Q: The target is a polymerase nucleotidyl transferase domain-containing protein from Thermoprotei: MAERIEYFNNWRKYAYEICASLKKVLQDVMVVVFGSVVSGNYVPSLSDIDILIVSDKVGGILWQAKMNLYILSELKSDITPFEFHYSNWKDYEEFYKEFFNPRVEIRC

The starting antibody Fv, numbered sequentially along each chain, is: VH: QVQLVQSGAEVKKPGASVKVSCKAFGYTFTDYPMHWVRQAPGQGLEWVGWIHPLFGKARYAQKFQGRVTMTRDTSISTAYMELSRLRSDDTAVYYCARNNGTGLYGAMDYWGQGTMVTVSS VL: DIQMTQSPSSVSASVGDRVTIACQASQSISDDLNWYQQRPGKAPQLLIYKASTLQSGVPSRFSGSGSGTDFTLTINSLQPEDFATYYCQQSDKVPSTFGGGTKLEIK

In silico complex, binder last:
């Protein structure tokens, strides 16, 4: 509970750290935070912090699983409230932007 | 292991509705759209529509607009397709198929076994 | 909607032959072209995605090429199990659309 509250109180800081870590292995990446944490309508014990990772380097299921593990290792934790989702730039611009309101776009 | 398991065959009369289910195993259900594709006997493949399970947002081919509804239940990783006001030319095998993750409208890398829907008087 | 025109509609060939199937899009779809094989009574199976990338587990005798509007699927050294119908599908725009299919019959 206390560790989850730390993530929810500081979600913007962690989202930037996630973006910075991803930039080390991806050339062009953006992180988008959306969902209840951005609107302020969340319950720390129950909610997730939804993170969309936007890059043209996004691969399939195995690639995404490896990337999730990389992010968790960079955060030095294996228990976080983050829920990771992936998109290329075309799909973000043509679809996801329509539905992610409110959202916070993090460019690092 | 990725697997899609569909509900069983249905026999319906014209004017009725049918709801086909597709339960997903072996991946994060909300990360990938689910396509629905049908194939009438002896005919080619026809895209019916797709749903993104994260938001429950769907897109349909124009010929089905107004008659098809795609939904999902994320708690049981299951997608649904409901087709209403059935006609005899809706007789087909209906497939669910998973997006392969190369884009929002990516290739269909895993397919359900198909659900035969027969519409007859 | 993007119309996908597939040719030929059917082809007869012998085991060991090389077969090429063409698919043409009504507008550019970049490399968002996928190929499927469907054996009688079975669900389709993905062969190739993004025009030329071979799906895991698909024999190397299958290959794809093309970009923009013109694409081909090539089967080198046909095997008896390649008797099937082949479909192309564009995944660039909604609605996604399929070609009409090519039935490969083995002599």
């Amino acid at each position: 509970m206390a560790e989850r509250i730390e993530y929810f109180n500081n979600w913007r800081k962690y989202a930037y750290e996630i973006c910075a870590s991803l930039k080390k292995v991806l050339q062009d990446v953006m992180v988008v935070v959306f969902g209840s944490v951005v609107s302020g309508n969340y319950v720390p014990s129950l909610s997730d912090i939804d993170i969309l990772i936007v890059s043209d380097k996004v691969g399939g299921i195995l690639w995404q699983a490896k990337m999730n593990l990389y992010i968790l290792s960079e955060l030095k934790s294996d228990i976080t409230p983050f829920e990771f989702h992936y998109s290329n730039w075309k799909d973000y611009e043509e679809f996801y932007k329509e539905f992610f309101n409110p959202r916070v776009e993090i460019r690092c | 292991q990725v697997q899609l398991v569909q509900s069983g065959a249905e026999v319906k009369k014209p004017g009725a509705s049918v709801k086909v289910s597709c339960k997903a195993f072996g991946y994060t259900f909300t990360d990938y759209p689910m396509h629905w594709v049908r194939q009438a006997p002896g005919q080619g493949l026809e895209w019916v529509g797709w749903i993104h399970p994260l938001f429950g947002k769907a897109r349909y081919a124009q010929k089905f607009q107004g008659r098809v509804t795609m939904t999902r239940d994320t708690s049981i990783s299951t997608a649904y397709m409901e087709l209403s006001r059935l006609r005899s030319d809706d007789t087909a095998v209906y497939y669910c198929a998973r997006n392969n993750g190369t884009g929002l409208y990516g290739a269909m890398d895993y397919w359900g076994q198909g659900t035969m829907v027969t519409v007859s008087s | 909607d993007i119309q996908m025109t597939q040719s030929p509609s059917s082809v007869s060939a012998s085991v060991g032959d090389r077969v090429t199937i063409a698919c043409q899009a009504s507008q550019s779809i970049s490399d968002d072209l996928n190929w499927y094989q469907q054996r009688p009574g079975k669900a389709p199976q993905l062969l190739i995605y993004k025009a030329s990338t071979l799906q895991s587990g698909v024999p190397s005798r299958f290959s794809g090429s093309g970009s923009g509007t013109d694409f081909t699927l090539t089967i080198n050294s046909l095997q008896p199990e390649d008797f099937a119908t082949y479909y192309c599908q564009q995944s660039d725009k909604v609605p996604s659309t399929f070609g009409g299919g090519t039935k490969l019959e083995i002599k």

A: Every structure and outcome here comes from a computational prediction, not an experiment.

Q: Would you expect heavy K57M, heavy T102S and light K93H to help this binder engage the target?

A: No, predicted engagement seems unaffected. Neither the start nor this variant has a reliable placement on the target, so there are no contacts to compare. The start remains the running best.

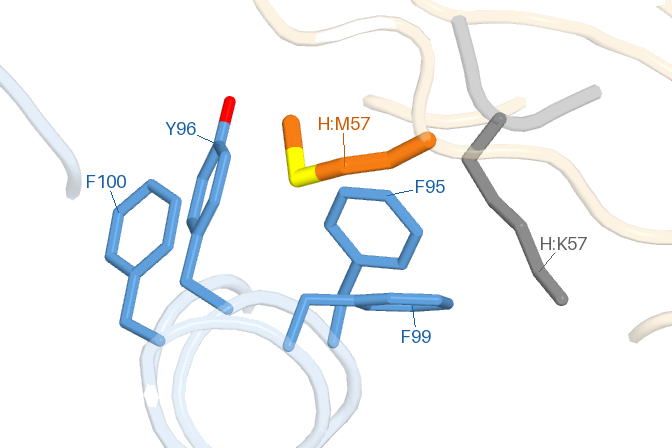
Heavy K57M near target Phe95, Tyr96, Phe99 and Phe100, with the old side chain gray, the new one orange and target residues blue. The close-ups each come from a single predicted structure, whose polar contacts are dashed; a bond that most other predictions lack is treated as absent in the text.

Q: Is binding preserved with heavy T28R, R59S and L104R?

A: No, it's predicted to be reduced. The placement stays uncertain, and no single replacement can be blamed.

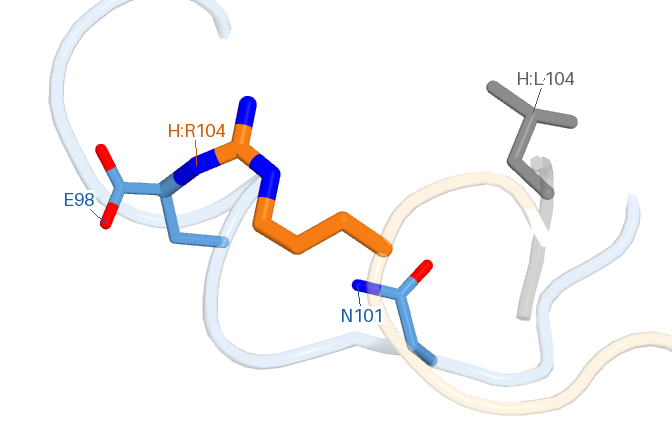
Heavy L104R near target Glu98 and Asn101, with the old binder overlaid on the new pose.

Q: Up, down or flat: how does heavy G101K affect binding?

A: Down, as modelled. A flexible glycine in CDR-H3 becomes a long, charged residue, but no dependable contacts explain the drop.

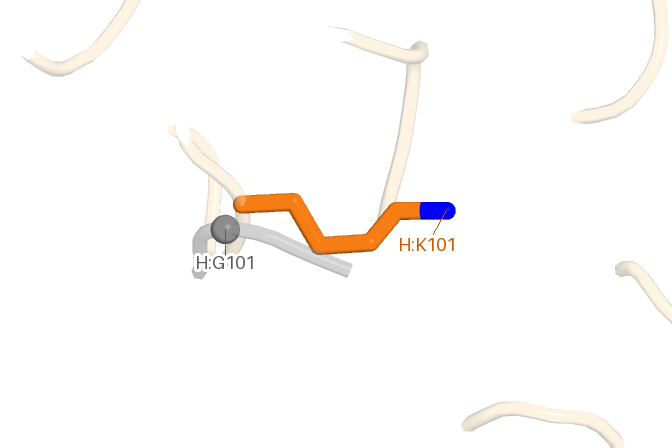
Heavy G101K, with the old binder overlaid on the new pose and no target residue near enough to draw.

Q: Characterise the binding outcome of heavy D31A.

A: Improved binding is predicted, and this becomes the running best. The antibody now takes a definite position, although heavy Ala31 in CDR-H1 makes no consistent target contact. Any benefit from removing the acidic side chain appears indirect.

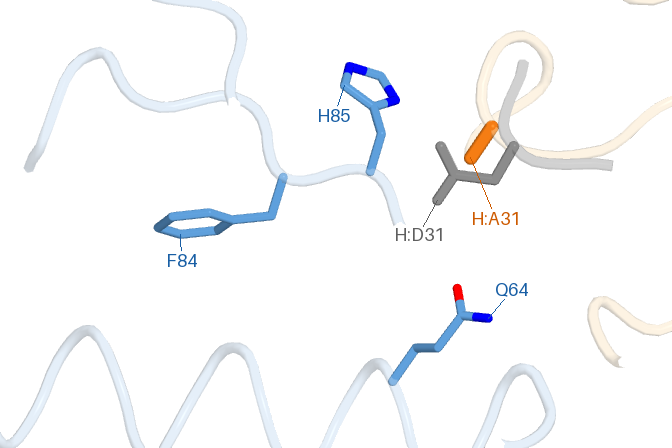
Heavy D31A with target Gln64, Phe84 and His85.

Q: On that background, would you expect heavy L104I to help?

A: No, it's expected to hinder engagement. Heavy Leu104 in CDR-H3 rests against target Asp91, Phe95 and Tyr96, and its backbone hydrogen-bonds to that aspartate. With isoleucine, the placement becomes unreliable. Both are hydrophobic and equal in size, which suggests that shape matters here.

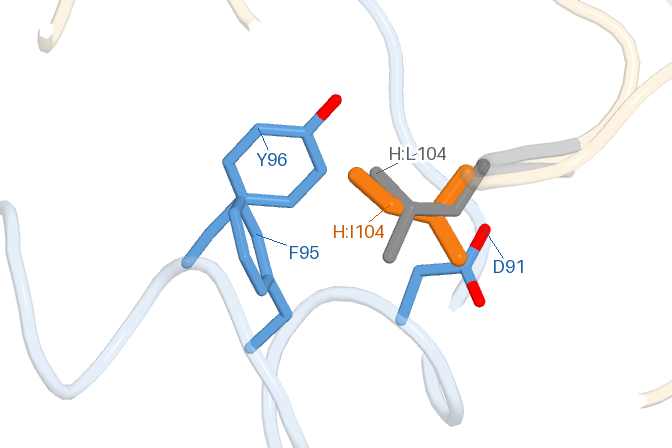
Heavy L104I with target Asp91, Phe95 and Tyr96.

Q: Is binding preserved in the heavy L104Y variant?

A: No, predicted binding is greatly reduced, and the antibody has no settled position. Tyrosine can pair with aromatic rings such as target Phe95 and Tyr96, but it may be too bulky for the space leucine fills.

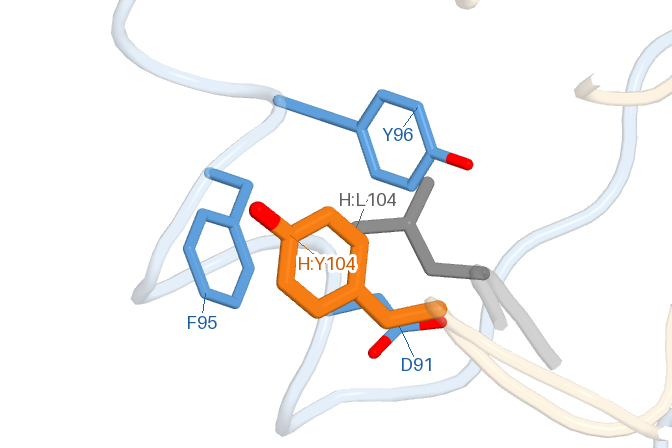
Heavy L104Y with target Asp91, Phe95 and Tyr96.

Q: Up, down or flat for heavy H52M?

A: Down, in the prediction. Heavy His52 in CDR-H2 lies against target Tyr96 and hydrogen-bonds to it. Methionine offers neither a ring nor comparable hydrogen bonding, which may be why the placement turns uncertain.

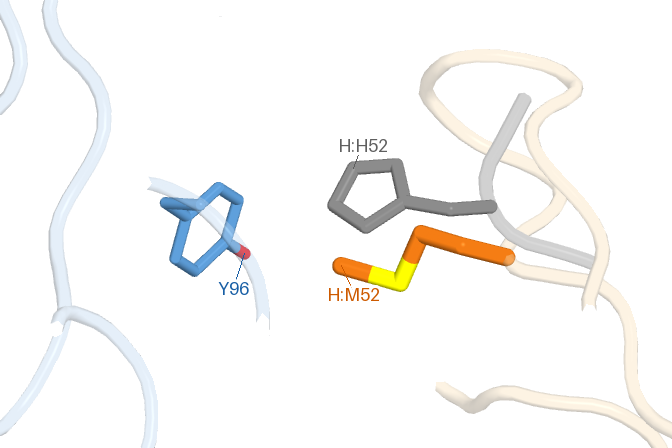
Heavy H52M with target Tyr96.

Q: Characterise the outcome of heavy L104P.

A: Severely impaired binding is predicted, with no trustworthy arrangement of the complex. Proline restricts the backbone and lacks an amide hydrogen, so it could disrupt both the bond to target Asp91 and the neighbouring aromatic packing.

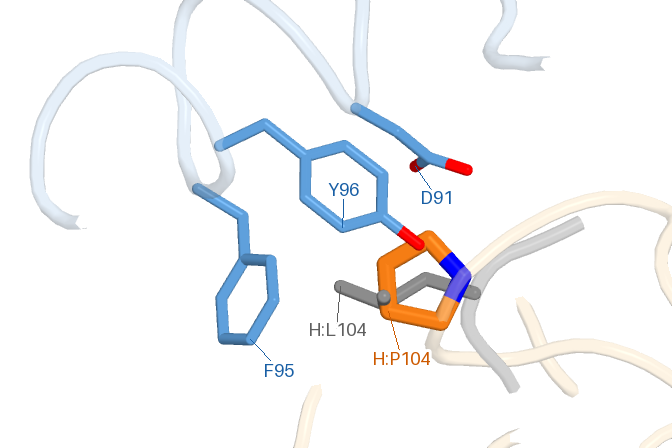
Heavy L104P with target Asp91, Phe95 and Tyr96.

Q: Would you expect heavy R98F to help?

A: No, modelled engagement seems unaffected. Either side chain at this CDR-H3 position touches target Ile61, so the charge looks dispensable. Elsewhere, heavy Tyr27 gains packing with target Ile61, heavy Tyr32 with target Gln64, and light Asp92 forms a salt bridge to target Lys90. Heavy Gly101 loses its backbone hydrogen bond to target Gln64. The replacement is not kept.

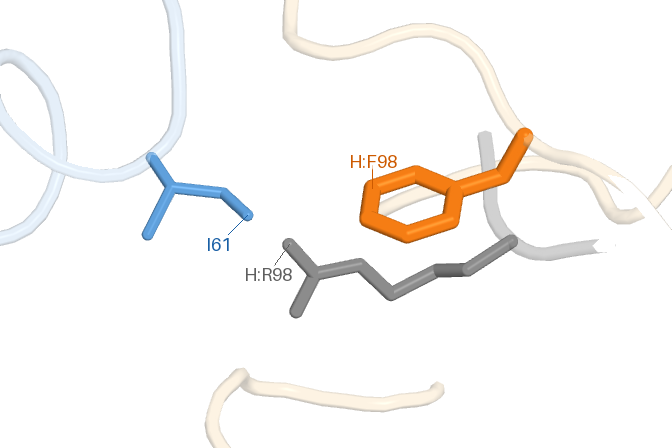
Heavy R98F with target Ile61.

Q: Is binding preserved with heavy N100L?

A: Yes, it's essentially preserved in the prediction. Heavy Asn100 has a backbone-to-backbone hydrogen bond with target Ile61, whereas leucine makes no lasting contact. The antibody shifts: heavy His52 leaves target Tyr96, and heavy Tyr32 loses its hydrogen bond to target Gln64. In exchange, heavy Phe55 meets target His85, heavy Thr102 meets target Ile61, and heavy Arg59 forms a salt bridge with target Glu98. These changes may cancel out, and the running best stands.

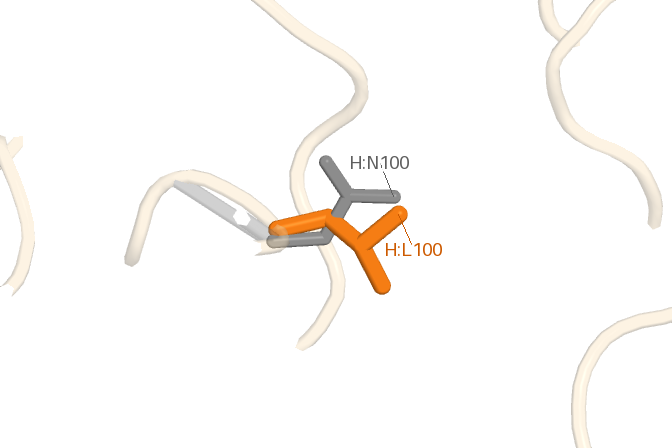
Heavy N100L, with the old binder overlaid on the new pose and no target residue near enough to draw.

Q: Up, down or flat for heavy H52N, R98L and N100F together?

A: Sharply down, as computed. Heavy His52 contacts target Tyr96, and heavy Arg98 and Asn100 contact target Ile61, but the variant cannot be placed reliably. Disturbing both patches may be too much, though the individual effects are inseparable.

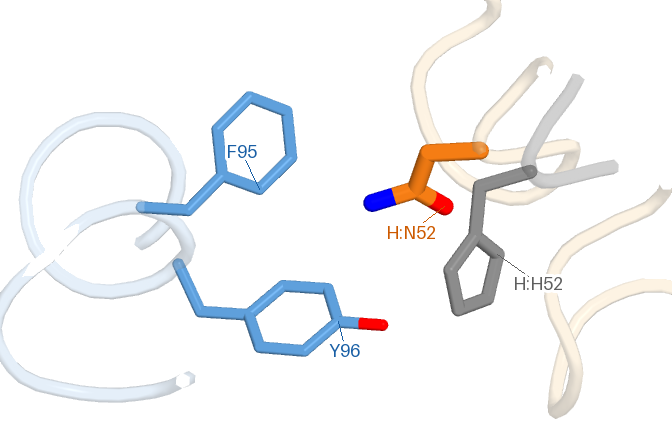
Heavy H52N with target Phe95 and Tyr96.

Q: Characterise the outcome of heavy G103L.

A: Greatly improved binding is predicted, and it joins heavy D31A in the running best. Glycine only grazes target Asn88 and Asp91, while leucine settles against target Ser87 and Asn88, plausibly filling vacant space beside CDR-H3.

The antibody also moves. Heavy Phe55 reaches target His85, and heavy Arg59 gains a salt bridge to target Glu98 and a hydrogen bond to the backbone of target Glu94. Lost are the hydrogen bond from heavy Tyr32 to target Gln64, and the packing of heavy His52 and Leu54 against target Tyr96 and Phe34, respectively.

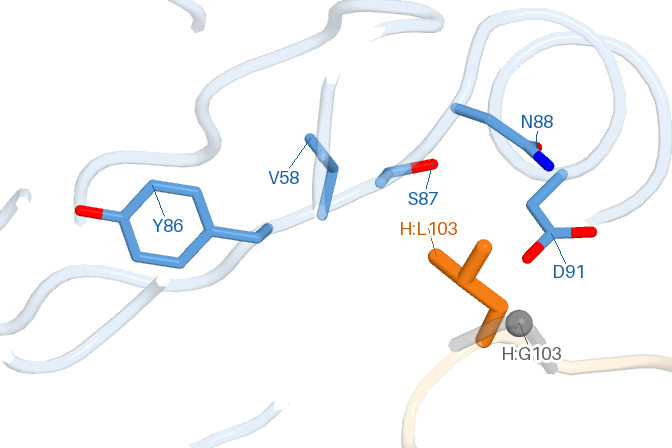
Heavy G103L with target Val58, Tyr86, Ser87, Asn88 and Asp91.

Q: Would you expect heavy Y32Q, heavy Y105I and light D92P to help?

A: No, they're expected to hinder engagement severely. In the running best, heavy Tyr32 touches target Ile61, heavy Tyr105 touches target Asp91, and the backbone of light Asp92 hydrogen-bonds to target Lys90. The variant has no dependable placement. Losing the rings or constraining CDR-L3 with proline could each contribute.

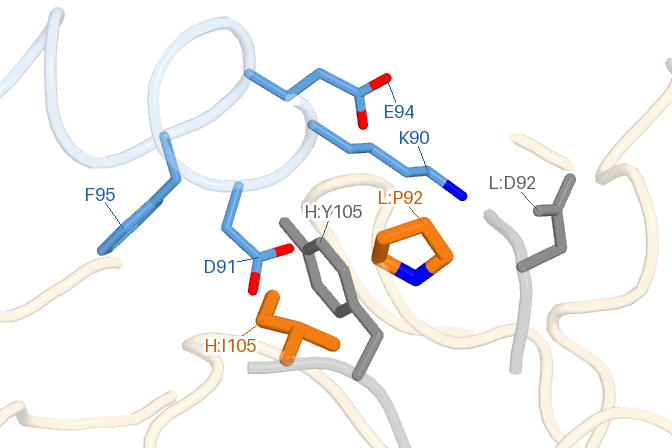
Heavy Y105I and light D92P with target Lys90, Asp91, Glu94 and Phe95.

Q: Is binding preserved with heavy L103P?

A: No, it's predicted to fall steeply. Leucine's packing against target Ser87 and Asn88 gives way to glancing contact with target Asn88 and Asp91, and heavy Thr102 stops packing against target Ile61. Proline's contacts resemble glycine's, suggesting that leucine's reach matters.

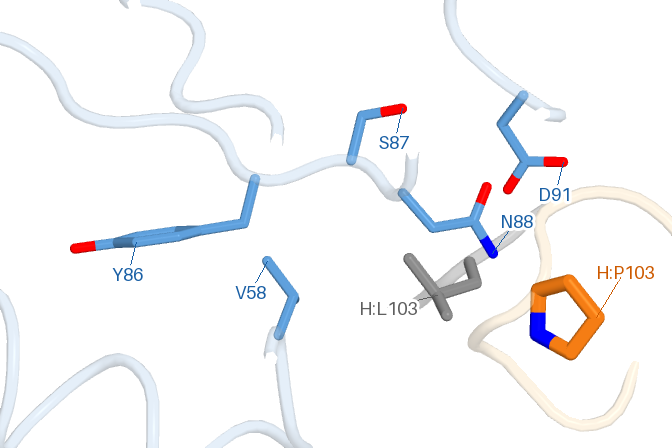
Heavy L103P with target Val58, Tyr86, Ser87, Asn88 and Asp91.

Q: Up, down or flat for heavy A31D with light D92T and S96R?

A: Up, as modelled, and all three enter the running best. Heavy Asp31 rests against target Ile61, which alanine only brushes. Light Thr92 keeps the backbone hydrogen bond to target Lys90, and neither serine nor arginine at light position 96 makes consistent target contact. Heavy His52 regains packing with target Tyr96, while heavy Tyr32 loses it with target Ile61. No replacement earns the credit alone, but the earlier alanine appears unnecessary in this setting.

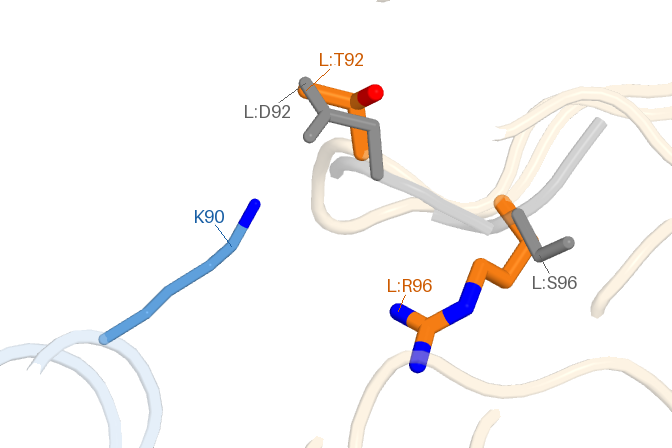
Light D92T and S96R with target Lys90.

Q: Characterise the outcome of heavy K57E, heavy L103I and light T92F.

A: Strongly impaired binding is predicted. Heavy Lys57 lies against target Phe95 and Phe99, while glutamate keeps only the latter. Heavy Ile103 retains target Asn88 but loses target Ser87. Light Phe92 preserves the backbone bond to target Lys90. Reduced packing is a plausible cause, as is added negative charge near an acidic surface, but neither is isolated.

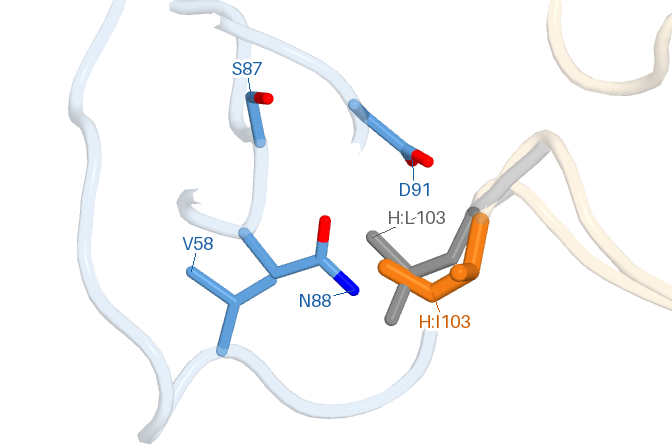
Heavy L103I with target Val58, Ser87, Asn88 and Asp91.

Q: Which design is best overall?

A: The one that differs from the start by heavy G103L, light D92T and light S96R: VH: QVQLVQSGAEVKKPGASVKVSCKAFGYTFTDYPMHWVRQAPGQGLEWVGWIHPLFGKARYAQKFQGRVTMTRDTSISTAYMELSRLRSDDTAVYYCARNNGTLLYGAMDYWGQGTMVTVSS VL: DIQMTQSPSSVSASVGDRVTIACQASQSISDDLNWYQQRPGKAPQLLIYKASTLQSGVPSRFSGSGSGTDFTLTINSLQPEDFATYYCQQSTKVPRTFGGGTKLEIK

It has a confidently modelled interface and is predicted to bind far better than the start.

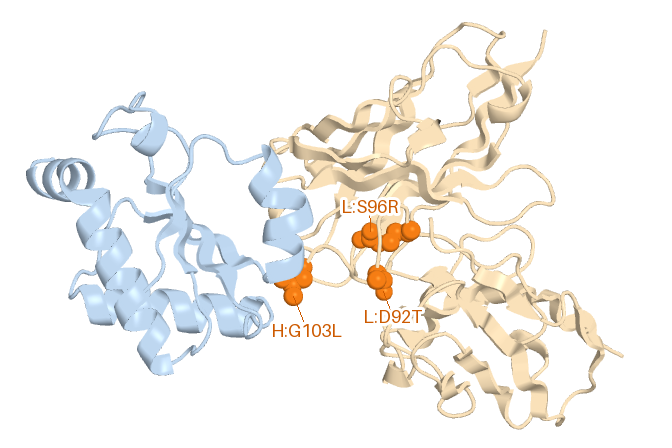
The final complex, with the target pale blue, the binder pale orange and side chains that differ from the start as orange spheres.

Q: What does this target want from a binder?

A: The predictions favor an interface carried by CDR-H3 and CDR-H2. Leucine suits heavy position 103, against target Ser87 and Asn88, and heavy position 104, against target Asp91, Phe95 and Tyr96. Beside them, heavy Thr102 and Tyr105 offer hydrogen bonds to target Gln64 and Glu94, respectively.

In CDR-H2, the rings of heavy His52 and Phe55 meet the aromatic patch around target Tyr96, with histidine adding a hydrogen bond. The long, basic heavy Lys57 and Arg59 lie along target Phe95 and Phe99, and the arginine pairs with target Glu98. Light position 92 holds target Lys90 through its backbone, a contact that several side chains allow.

The predictions disfavor glycine or proline at heavy 103, isoleucine, tyrosine or proline at heavy 104, and methionine at heavy 52. Hydrophobicity alone seems insufficient at these positions: the side chain's shape has to fit.